# Designing a minibinder against a Cardinium glutathione peroxidase

The target was a glutathione peroxidase from an unclassified *Candidatus* Cardinium.

Target sequence: MHTNTAKDFSFTLLDGTLFKFSNQDVLVVNTASQCGFARQFNALQELHDRYHAQGFTVLGVSSQSFRKQEFDQPCEIAAAIKNKCNRVTFPITQLAAVRGKSIHPFYAWAATQVSLLGRPKWNFHKYLIGKDGRCITWFSSVTDPLAPNVIDAVEAALANQ

Starting minibinder sequence: MSYEEELKEEIKELLDEIKETERALEKASEEGDEELKEDLEFLLEEVKEELERKKEELEEAAQ

Here is the predicted structure of the unmutated complex.
Amino acid sequence: MHTNTAKDFSFTLLDGTLFKFSNQDVLVVNTASQCGFARQFNALQELHDRYHAQGFTVLGVSSQSFRKQEFDQPCEIAAAIKNKCNRVTFPITQLAAVRGKSIHPFYAWAATQVSLLGRPKWNFHKYLIGKDGRCITWFSSVTDPLAPNVIDAVEAALANQ
Amino acid sequence: MSYEEELKEEIKELLDEIKETERALEKASEEGDEELKEDLEFLLEEVKEELERKKEELEEAAQ
């Protein structure tokens, strides 16, 4: 029997290309541009800028799973994010469900990797995925991307061979 | 760890998340950020509902 890692999954990005988990640490965040938490895009970009050269990436997963606070079409999503944040260079996916019957396979897998409490309860929930594709930890929607515990976890993951 | 012990740990984590969310809600209210306040209220309700479900599970496991 073969144990799954995040490397078994992929997402379609807004431009139609595929994102695949590789040998980098990834903070996977389910995003919604019309959510009050959308101010976190700026902090996510700063986190990405700070650590990307060291092998870290933020992945924004566009989602309508919590009160449908995201647009339907990729071009609308891209435009809305640009209105909230002057510059976003980390990859952003097309719509994916993060809960329910149509849940994206990555999210179904991630729910089995940490405690059941680590499932997304709202927009801007965060999973930290290590270079080996294992789920290291999760952070709640209210946790700022630049909070000390997030920074510590990202730096610890980067230091791990 | 037993099922009952796992439920107690989950309840503790949910209580911590409620406290964090309530602090964020206070801050959003002080700053007059109505959009964020509304989303924090929804999140708080989700966490509280999960907490009640876990408390019921723990009571059933303890019987």
């Amino acid at each position: 029997m073969h144990t799954n890692t995040a490397k078994d999954f992929s997402f379609t990005l807004l431009d139609g290309t595929l994102f695949k988990f590789s040998n980098q640490d990834v903070l996977v965040v389910n995003t919604a541009s019309q959510c009050g938490f959308a101010r976190q895009f700026n902090a996510l970009q700063e986190l990405h800028d700070r650590y990307h050269a060291q092998g870290f990436t933020v992945l924004g997963v566009s989602s309508q799973s919590f009160r449908k606070q995201e647009f339907d079409q990729p071009c609308e999503i891209a435009a809305a994010i640009k209105n909230k944040c002057n510059r976003v260079t980390f990859p952003i996916t097309q719509l994916a469900a993060v809960r329910g019957k149509s849940i994206h396979p990555f999210y179904a897998w991630a729910a089995t990797q940490v405690s059941l409490l680590g499932r997304p309860k709202w927009n801007f929930h965060k999973y930290l995925i290590g270079k080996d594709g294992r789920c290291i930890t999760w952070f709640s929607s209210v946790t700022d991307p630049l909070a000390p515990n997030v920074i510590d976890a990202v730096e610890a993951a980067l230091a791990n061979q | 760890m037993s099922y009952e012990e796992e439920l107690k740990e989950e309840i503790k984590e949910l209580l911590d998340e409620i406290k964090e969310t309530e602090r964020a809600l206070e801050k959003a209210s002080e700053e007059g950020d109505e959009e964020l306040k509304e989303d924090l209220e929804f999140l708080l309700e989700e966490v509280k509902e999960e907490l009640e479900r876990k408390k019921e599970e723990l009571e059933e496991a303890a019987q």

All structures and effects on binding described here were computed, and none was measured.

## Contacts along both binder helices

Step 1, Glu10Leu + Phe42Leu, was predicted to bind more weakly than the starting design and was set aside. Leu10 on the first helix still lay against target Leu117, and Leu42 on the second against target Arg67 and Trp122. Elsewhere, binder Glu50 lost its salt bridge to target Arg119. The extra hydrophobic side chain had found no new partner, although either mutation could have caused the loss.

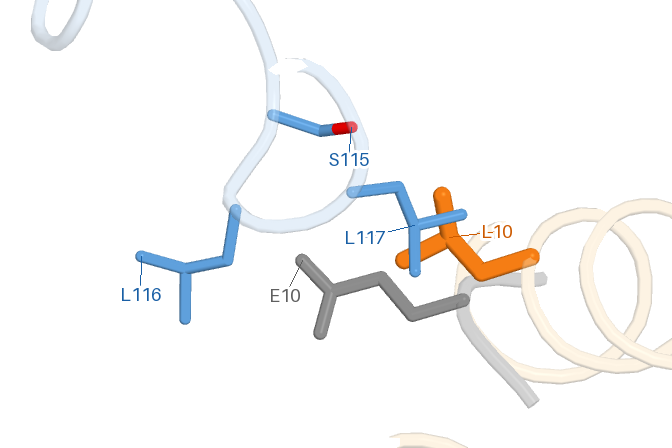
Glu10Leu is shown near target Leu116 and Leu117, with the old side chain gray, the new one orange and target residues blue. Each close-up shows one of several predicted models, with close polar atoms joined by dashes; the text goes by what most predictions agree on, which may be fewer bonds.

In step 2, Leu14Ile + Asp33Glu left predicted binding essentially unchanged and was not kept. Ile14 took over the contact with target Leu117, while Glu33, in the loop between the helices, preserved the salt bridge to target Arg39. Both replacements conserved the original chemistry.

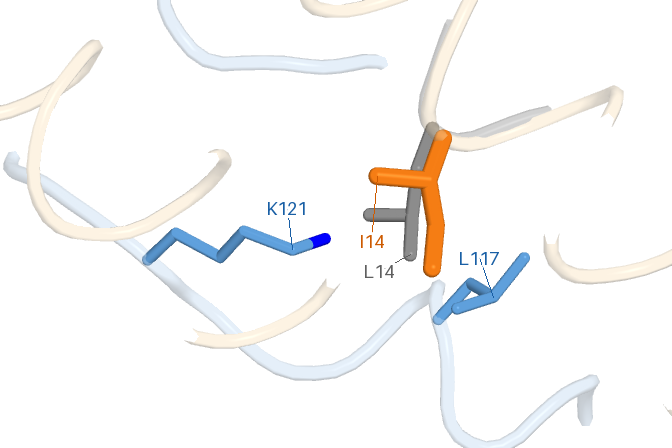
Leu14Ile is shown with target Leu117 and Lys121.

Glu13Asp + Leu14Gln + Glu35Leu, in step 3, was predicted to be neutral, so the starting design stayed. The shorter Asp13 no longer reached target Leu117, but polar Gln14 still did. On the second helix, Leu35 added target Cys35 to the existing contact with target Gly36. These positions appeared tolerant, unless their effects cancelled.

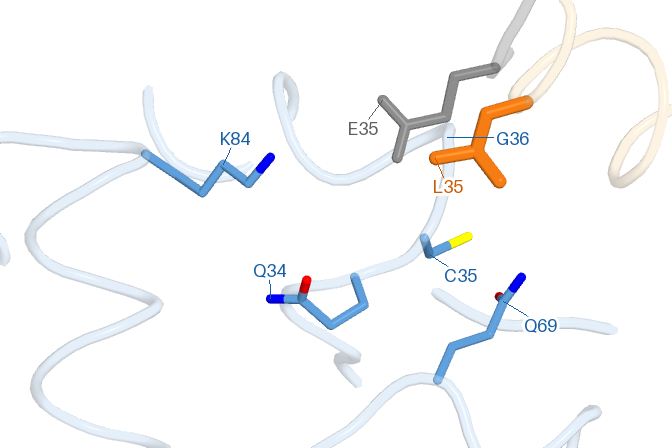
Glu35Leu is shown with target Cys35, Gly36 and Gln69.

## The surface around target Phe37 and Trp122

Step 4, Leu43Ile, brought a large predicted loss and was rejected. Binder Leu43 had rested against target Phe37, Lys121 and Trp122, whereas isoleucine retained only the aromatic partners. Binder Asp39 also lost touch with target Cys35, and the binder's Glu50 bridge to target Arg119 disappeared. Since the two side chains are isomers, shape was the likely cause: isoleucine branches closer to the backbone.

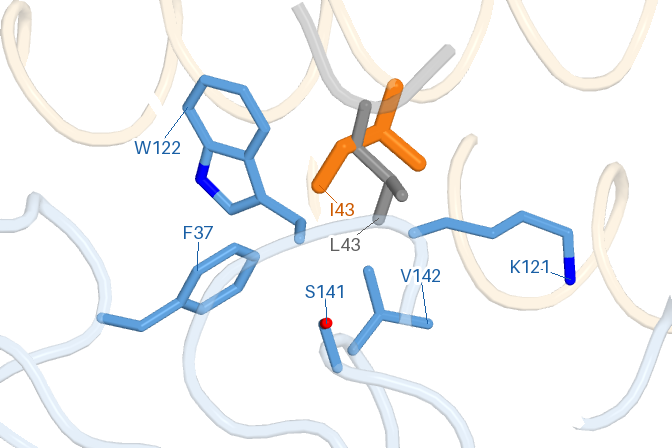
Leu43Ile is shown among target Phe37, Lys121 and Trp122.

Phe42Asp was predicted to be neutral in step 5 and was not adopted. The ring had lain against target Arg67 and Trp122. Aspartate still touched the tryptophan and formed a salt bridge with the arginine, which may have compensated for the lost nonpolar surface.

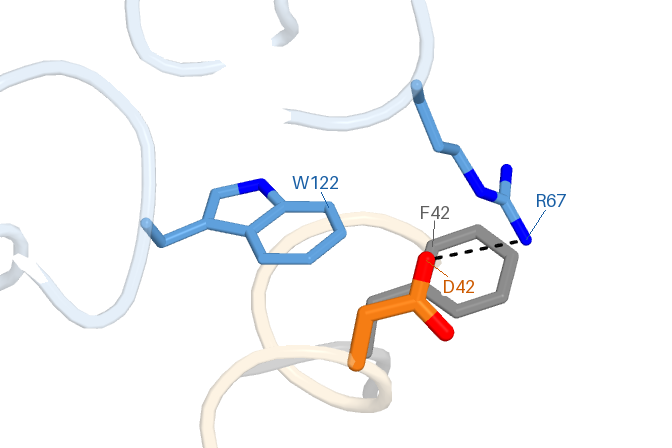
Phe42Asp is shown with target Arg67 and Trp122.

With Glu46Arg in step 6, the binder was predicted to bind more tightly, and this became the best design so far. Glutamate had contacted only target Trp122. Arginine also reached target Phe66 and Lys121 and donated a hydrogen bond to the Lys121 backbone. Its long chain and flat, charged tip suit aromatic neighbors, which apparently outweighed the like charge of nearby target Arg99. Binder Glu38 also gained a salt bridge to target Arg67.

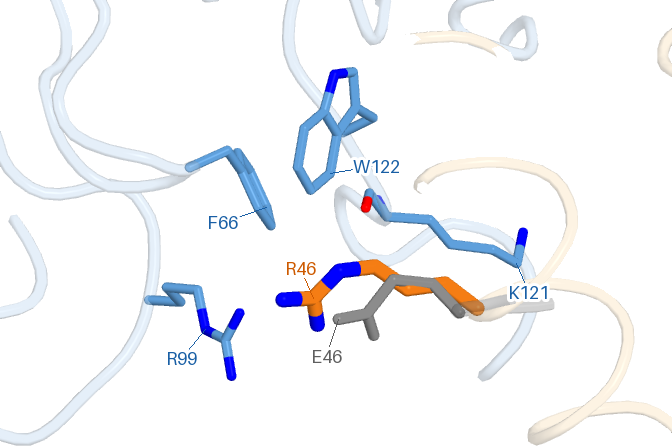
Glu46Arg is shown among target Phe66, Arg99, Lys121 and Trp122.

Predicted binding was sharply reduced by Leu40Glu in step 7, and leucine stayed. Both side chains touched target Phe37, so the contacts alone did not explain the result. A plausible cause was the cost of drawing a carboxylate out of water and placing it against a nonpolar ring.

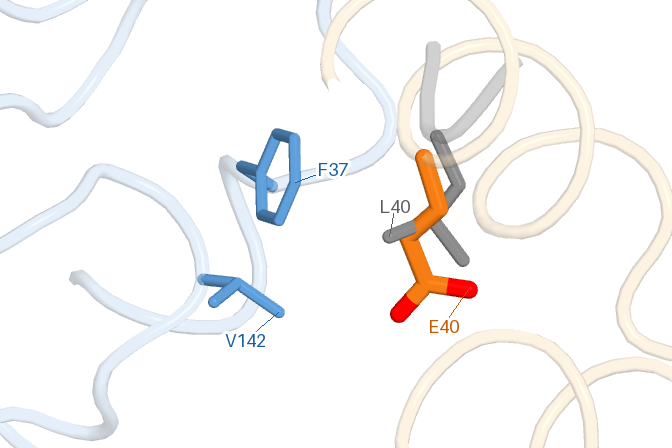
Leu40Glu is shown with target Phe37 and Val142.

Step 8, Glu10Val + Asp39Tyr + Leu43Asn, was predicted to be strongly deleterious and was discarded. The variant could not be placed reliably on the target. In the best design so far, binder Asp39 had hydrogen-bonded to the target's Gly36 backbone, Gln69 and Trp122, while binder Leu43 had covered target Phe37, Trp122, Ser141 and Val142. A bulky ring at 39 or a polar amide at 43 could each have disrupted this region, and a contribution from Val10, at a position facing target Leu117, could not be excluded.

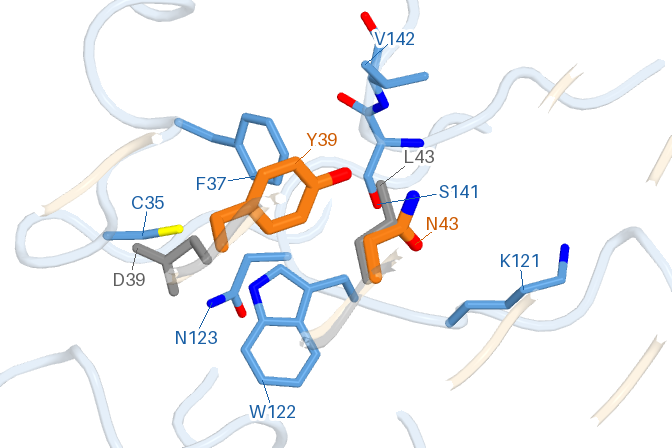
Asp39Tyr + Leu43Asn is shown laid onto the earlier design's pose, near target Cys35, Phe37 and Trp122.

## Charged and nonpolar contacts across the interface

Glu17Asp + Asp33Asn gave a large predicted loss in step 9 and was dropped. Binder Glu17 had formed a salt bridge with target Lys121 and a hydrogen bond with target Ser140, and the shorter aspartate kept neither. Uncharged Asn33 only grazed target Arg39, although binder Glu31 picked up a bridge to it. Lost reach and lost charge may both have mattered.

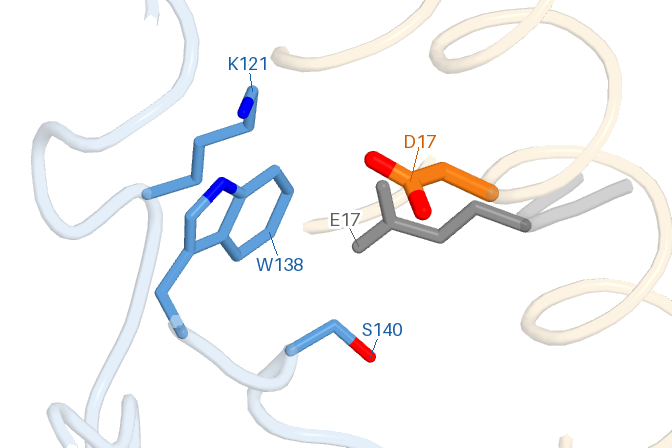
Glu17Asp is shown with target Lys121, Trp138 and Ser140.

Step 10, Leu40Val + Glu50Asp, produced a predicted gain and was carried forward. Val40 kept target Phe37 and added target Val142. Binder Glu50 had by then been making only glancing contact, whereas Asp50 formed salt bridges with target Arg119 and Lys121. Here the shorter acid seemed better placed, although the gain belonged to the pair of mutations.

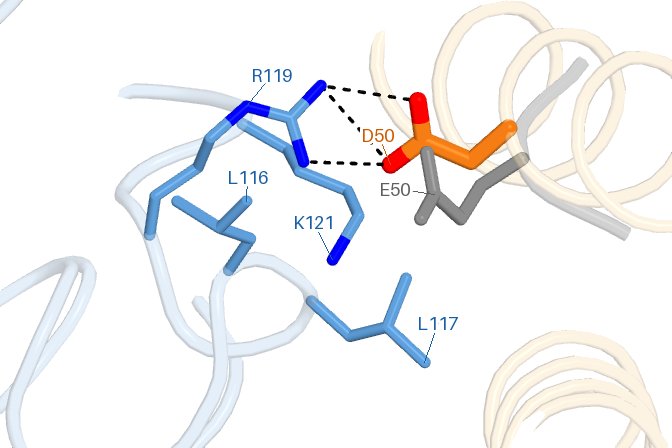
Glu50Asp is shown with target Leu117, Arg119 and Lys121.

In step 11, Glu38Ser + Val40Ile + Phe42Met improved predicted binding and became the best design so far. Ser38 replaced a salt bridge to target Arg67 with a hydrogen bond, and Met42 left that arginine while staying against target Trp122. Binder Asp39 now formed its own bridge to Arg67, perhaps because its neighbors had made room. Ile40 offered more nonpolar surface to the same target residues, Phe37 and Val142. The individual contributions could not be separated.

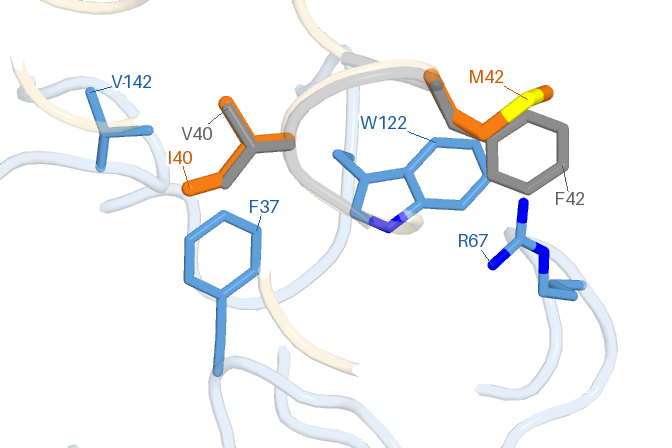
Val40Ile + Phe42Met is shown with target Phe37, Arg67, Trp122 and Val142.

Glu35Gln, in step 12, made no appreciable difference to predicted binding and was not retained. The amide lay against target Gly36 just as the acid had, suggesting that this contact did not depend on charge.

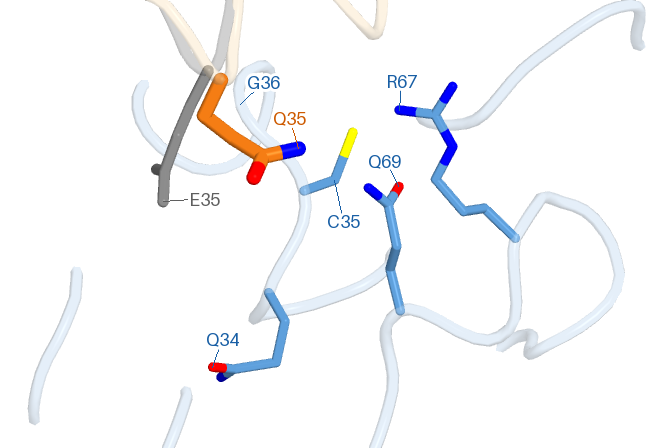
Glu35Gln is shown with target Cys35, Gly36 and Gln69.

The Glu17Val variant of step 13 was predicted to bind more weakly, so glutamate remained. Valine touched target Leu117 but gave up the salt bridge to target Lys121 and the contact with target Trp138. Binder Asp50 also lost its bridge to target Arg119. The new hydrophobic contact apparently could not replace a long acidic side chain.

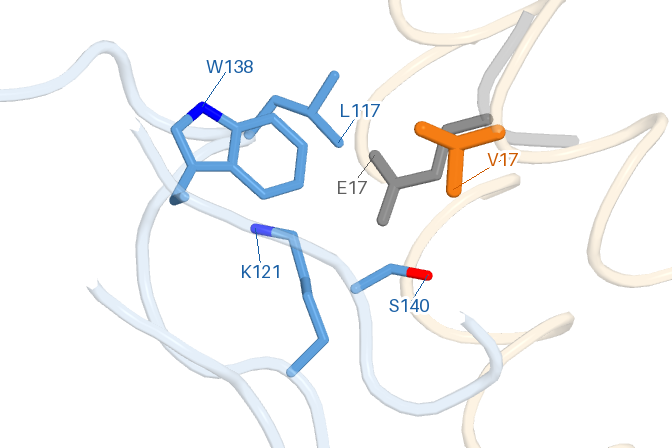
Glu17Val is shown with target Leu117, Lys121 and Trp138.

Step 14 tested Asp39Tyr alone, which was predicted to be strongly deleterious and was rejected. As in step 8, no dependable binding position emerged. Binder Asp39 had nestled against target Cys35 and Phe37, accepting hydrogen bonds and pairing with target Arg67. Tyrosine was probably too large for this site, and it lacked the charge. This mutation may therefore have been enough to cause the earlier loss.

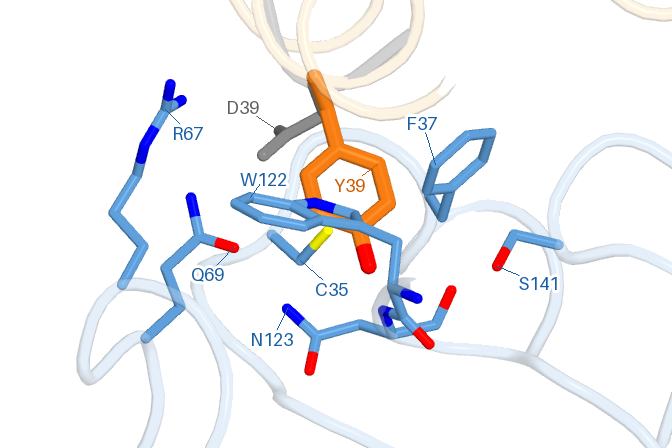
Asp39Tyr is shown laid onto the earlier design's pose, among target Cys35, Phe37, Arg67, Gln69 and Trp122.

## Around target Lys121 and Val142

Predicted binding was reduced by Glu17Ile + Arg46Gln in step 15, and neither mutation was kept. Ile17 still touched target Trp138 but could not form a salt bridge with target Lys121. Gln46 withdrew from target Phe66 and Trp122 and only brushed Lys121. Relief from the like charge of target Arg99 did not appear to offset these losses.

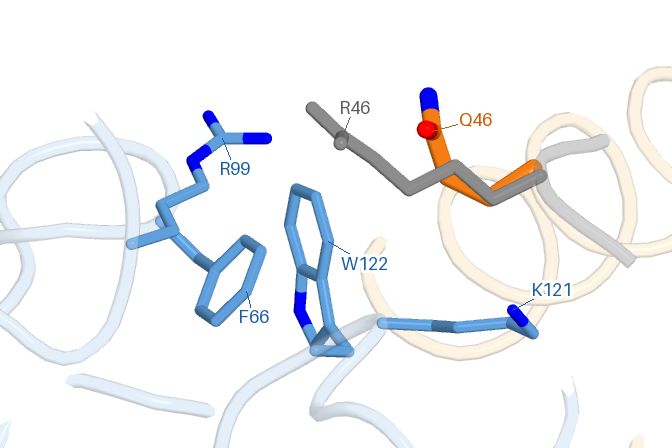
Arg46Gln is shown with target Phe66, Arg99, Lys121 and Trp122.

Step 16, Glu31Met + Asp50Glu + Lys54Arg, resulted in a predicted loss and was set aside. Glu50 bridged to target Arg119 but no longer to target Lys121. Arg54 gave up the lysine's contact with target Leu117 and brought positive charge close to Arg119, while Met31 lost a marginal contact with target Arg39. The result was consistent with a preference for aspartate at 50, without isolating it.

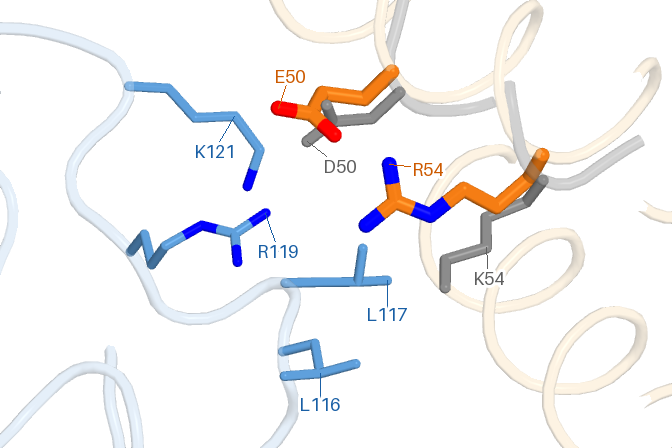
Asp50Glu + Lys54Arg is shown with target Leu117, Arg119 and Lys121.

Thr21Tyr + Met42Thr was predicted to bind far more weakly in step 17 and was discarded. Tyr21 gained contact with target Ser140 and Val142, and Thr42 hydrogen-bonded to target Arg67 while still touching target Trp122. However, binder Asp39 lost its hydrogen bond to Trp122, and binder Ile40 parted from Val142. The large ring may have displaced the helices, though the threonine could also have been responsible.

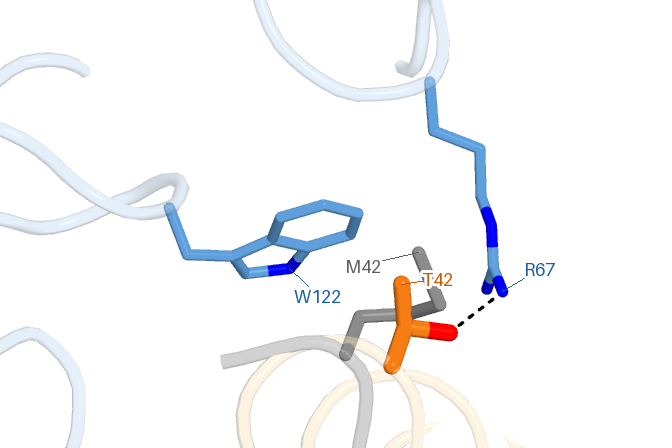
Met42Thr is shown with target Arg67 and Trp122.

In step 18, Glu13Ile + Ile40Leu left predicted binding about the same and was not adopted. Ile13 reached target Leu117 and Trp138, where glutamate had made no lasting contact. Leu40 kept target Phe37 but lost target Val142. The effects may have balanced, or both may have been small.

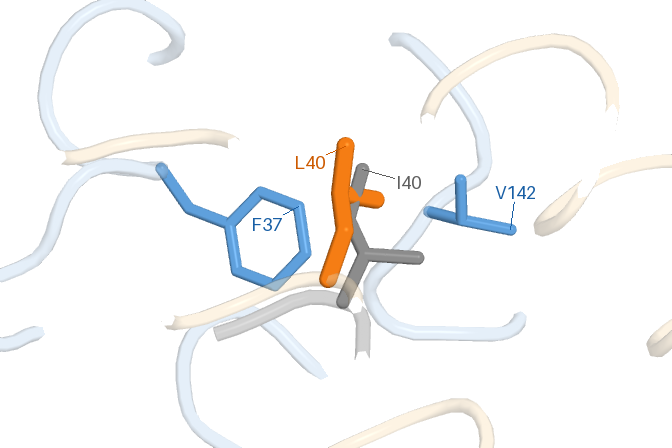
Ile40Leu is shown with target Phe37 and Val142.

## What the target wants from a binder

The best design overall came from step 11. It carried Glu38Ser + Leu40Ile + Phe42Met + Glu46Arg + Glu50Asp, all on the second helix, and was predicted to bind far more tightly than the starting design.

Final minibinder sequence: MSYEEELKEEIKELLDEIKETERALEKASEEGDEELKSDIEMLLERVKEDLERKKEELEEAAQ

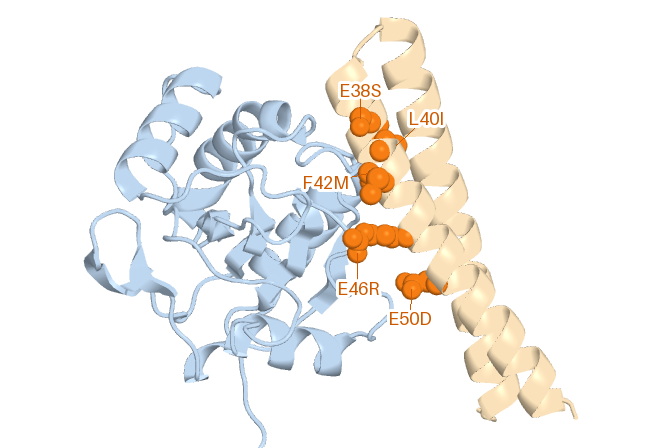
The final complex is shown with the target pale blue, the binder pale orange and the side chains that differ from the start as orange spheres.

The predictions favored a small acid at binder position 39, where aspartate engaged target Gly36, Arg67, Gln69 and Trp122. Beside it, they favored a nonpolar side chain at 40 against target Phe37, leucine at 43 against target Trp122, and arginine at 46 reaching toward target Phe66. Target Lys121 was best served by glutamate at 17 and, on less direct evidence, aspartate at 50, which also paired with target Arg119.

Binder positions 13, 14 and 35 appeared permissive. Position 42 accepted even aspartate, and an acid of either length at 33 could pair with target Arg39. The predictions argued against a bulky ring at 39, an acid at 40, branching near the backbone at 43, and a short or nonpolar side chain at 17.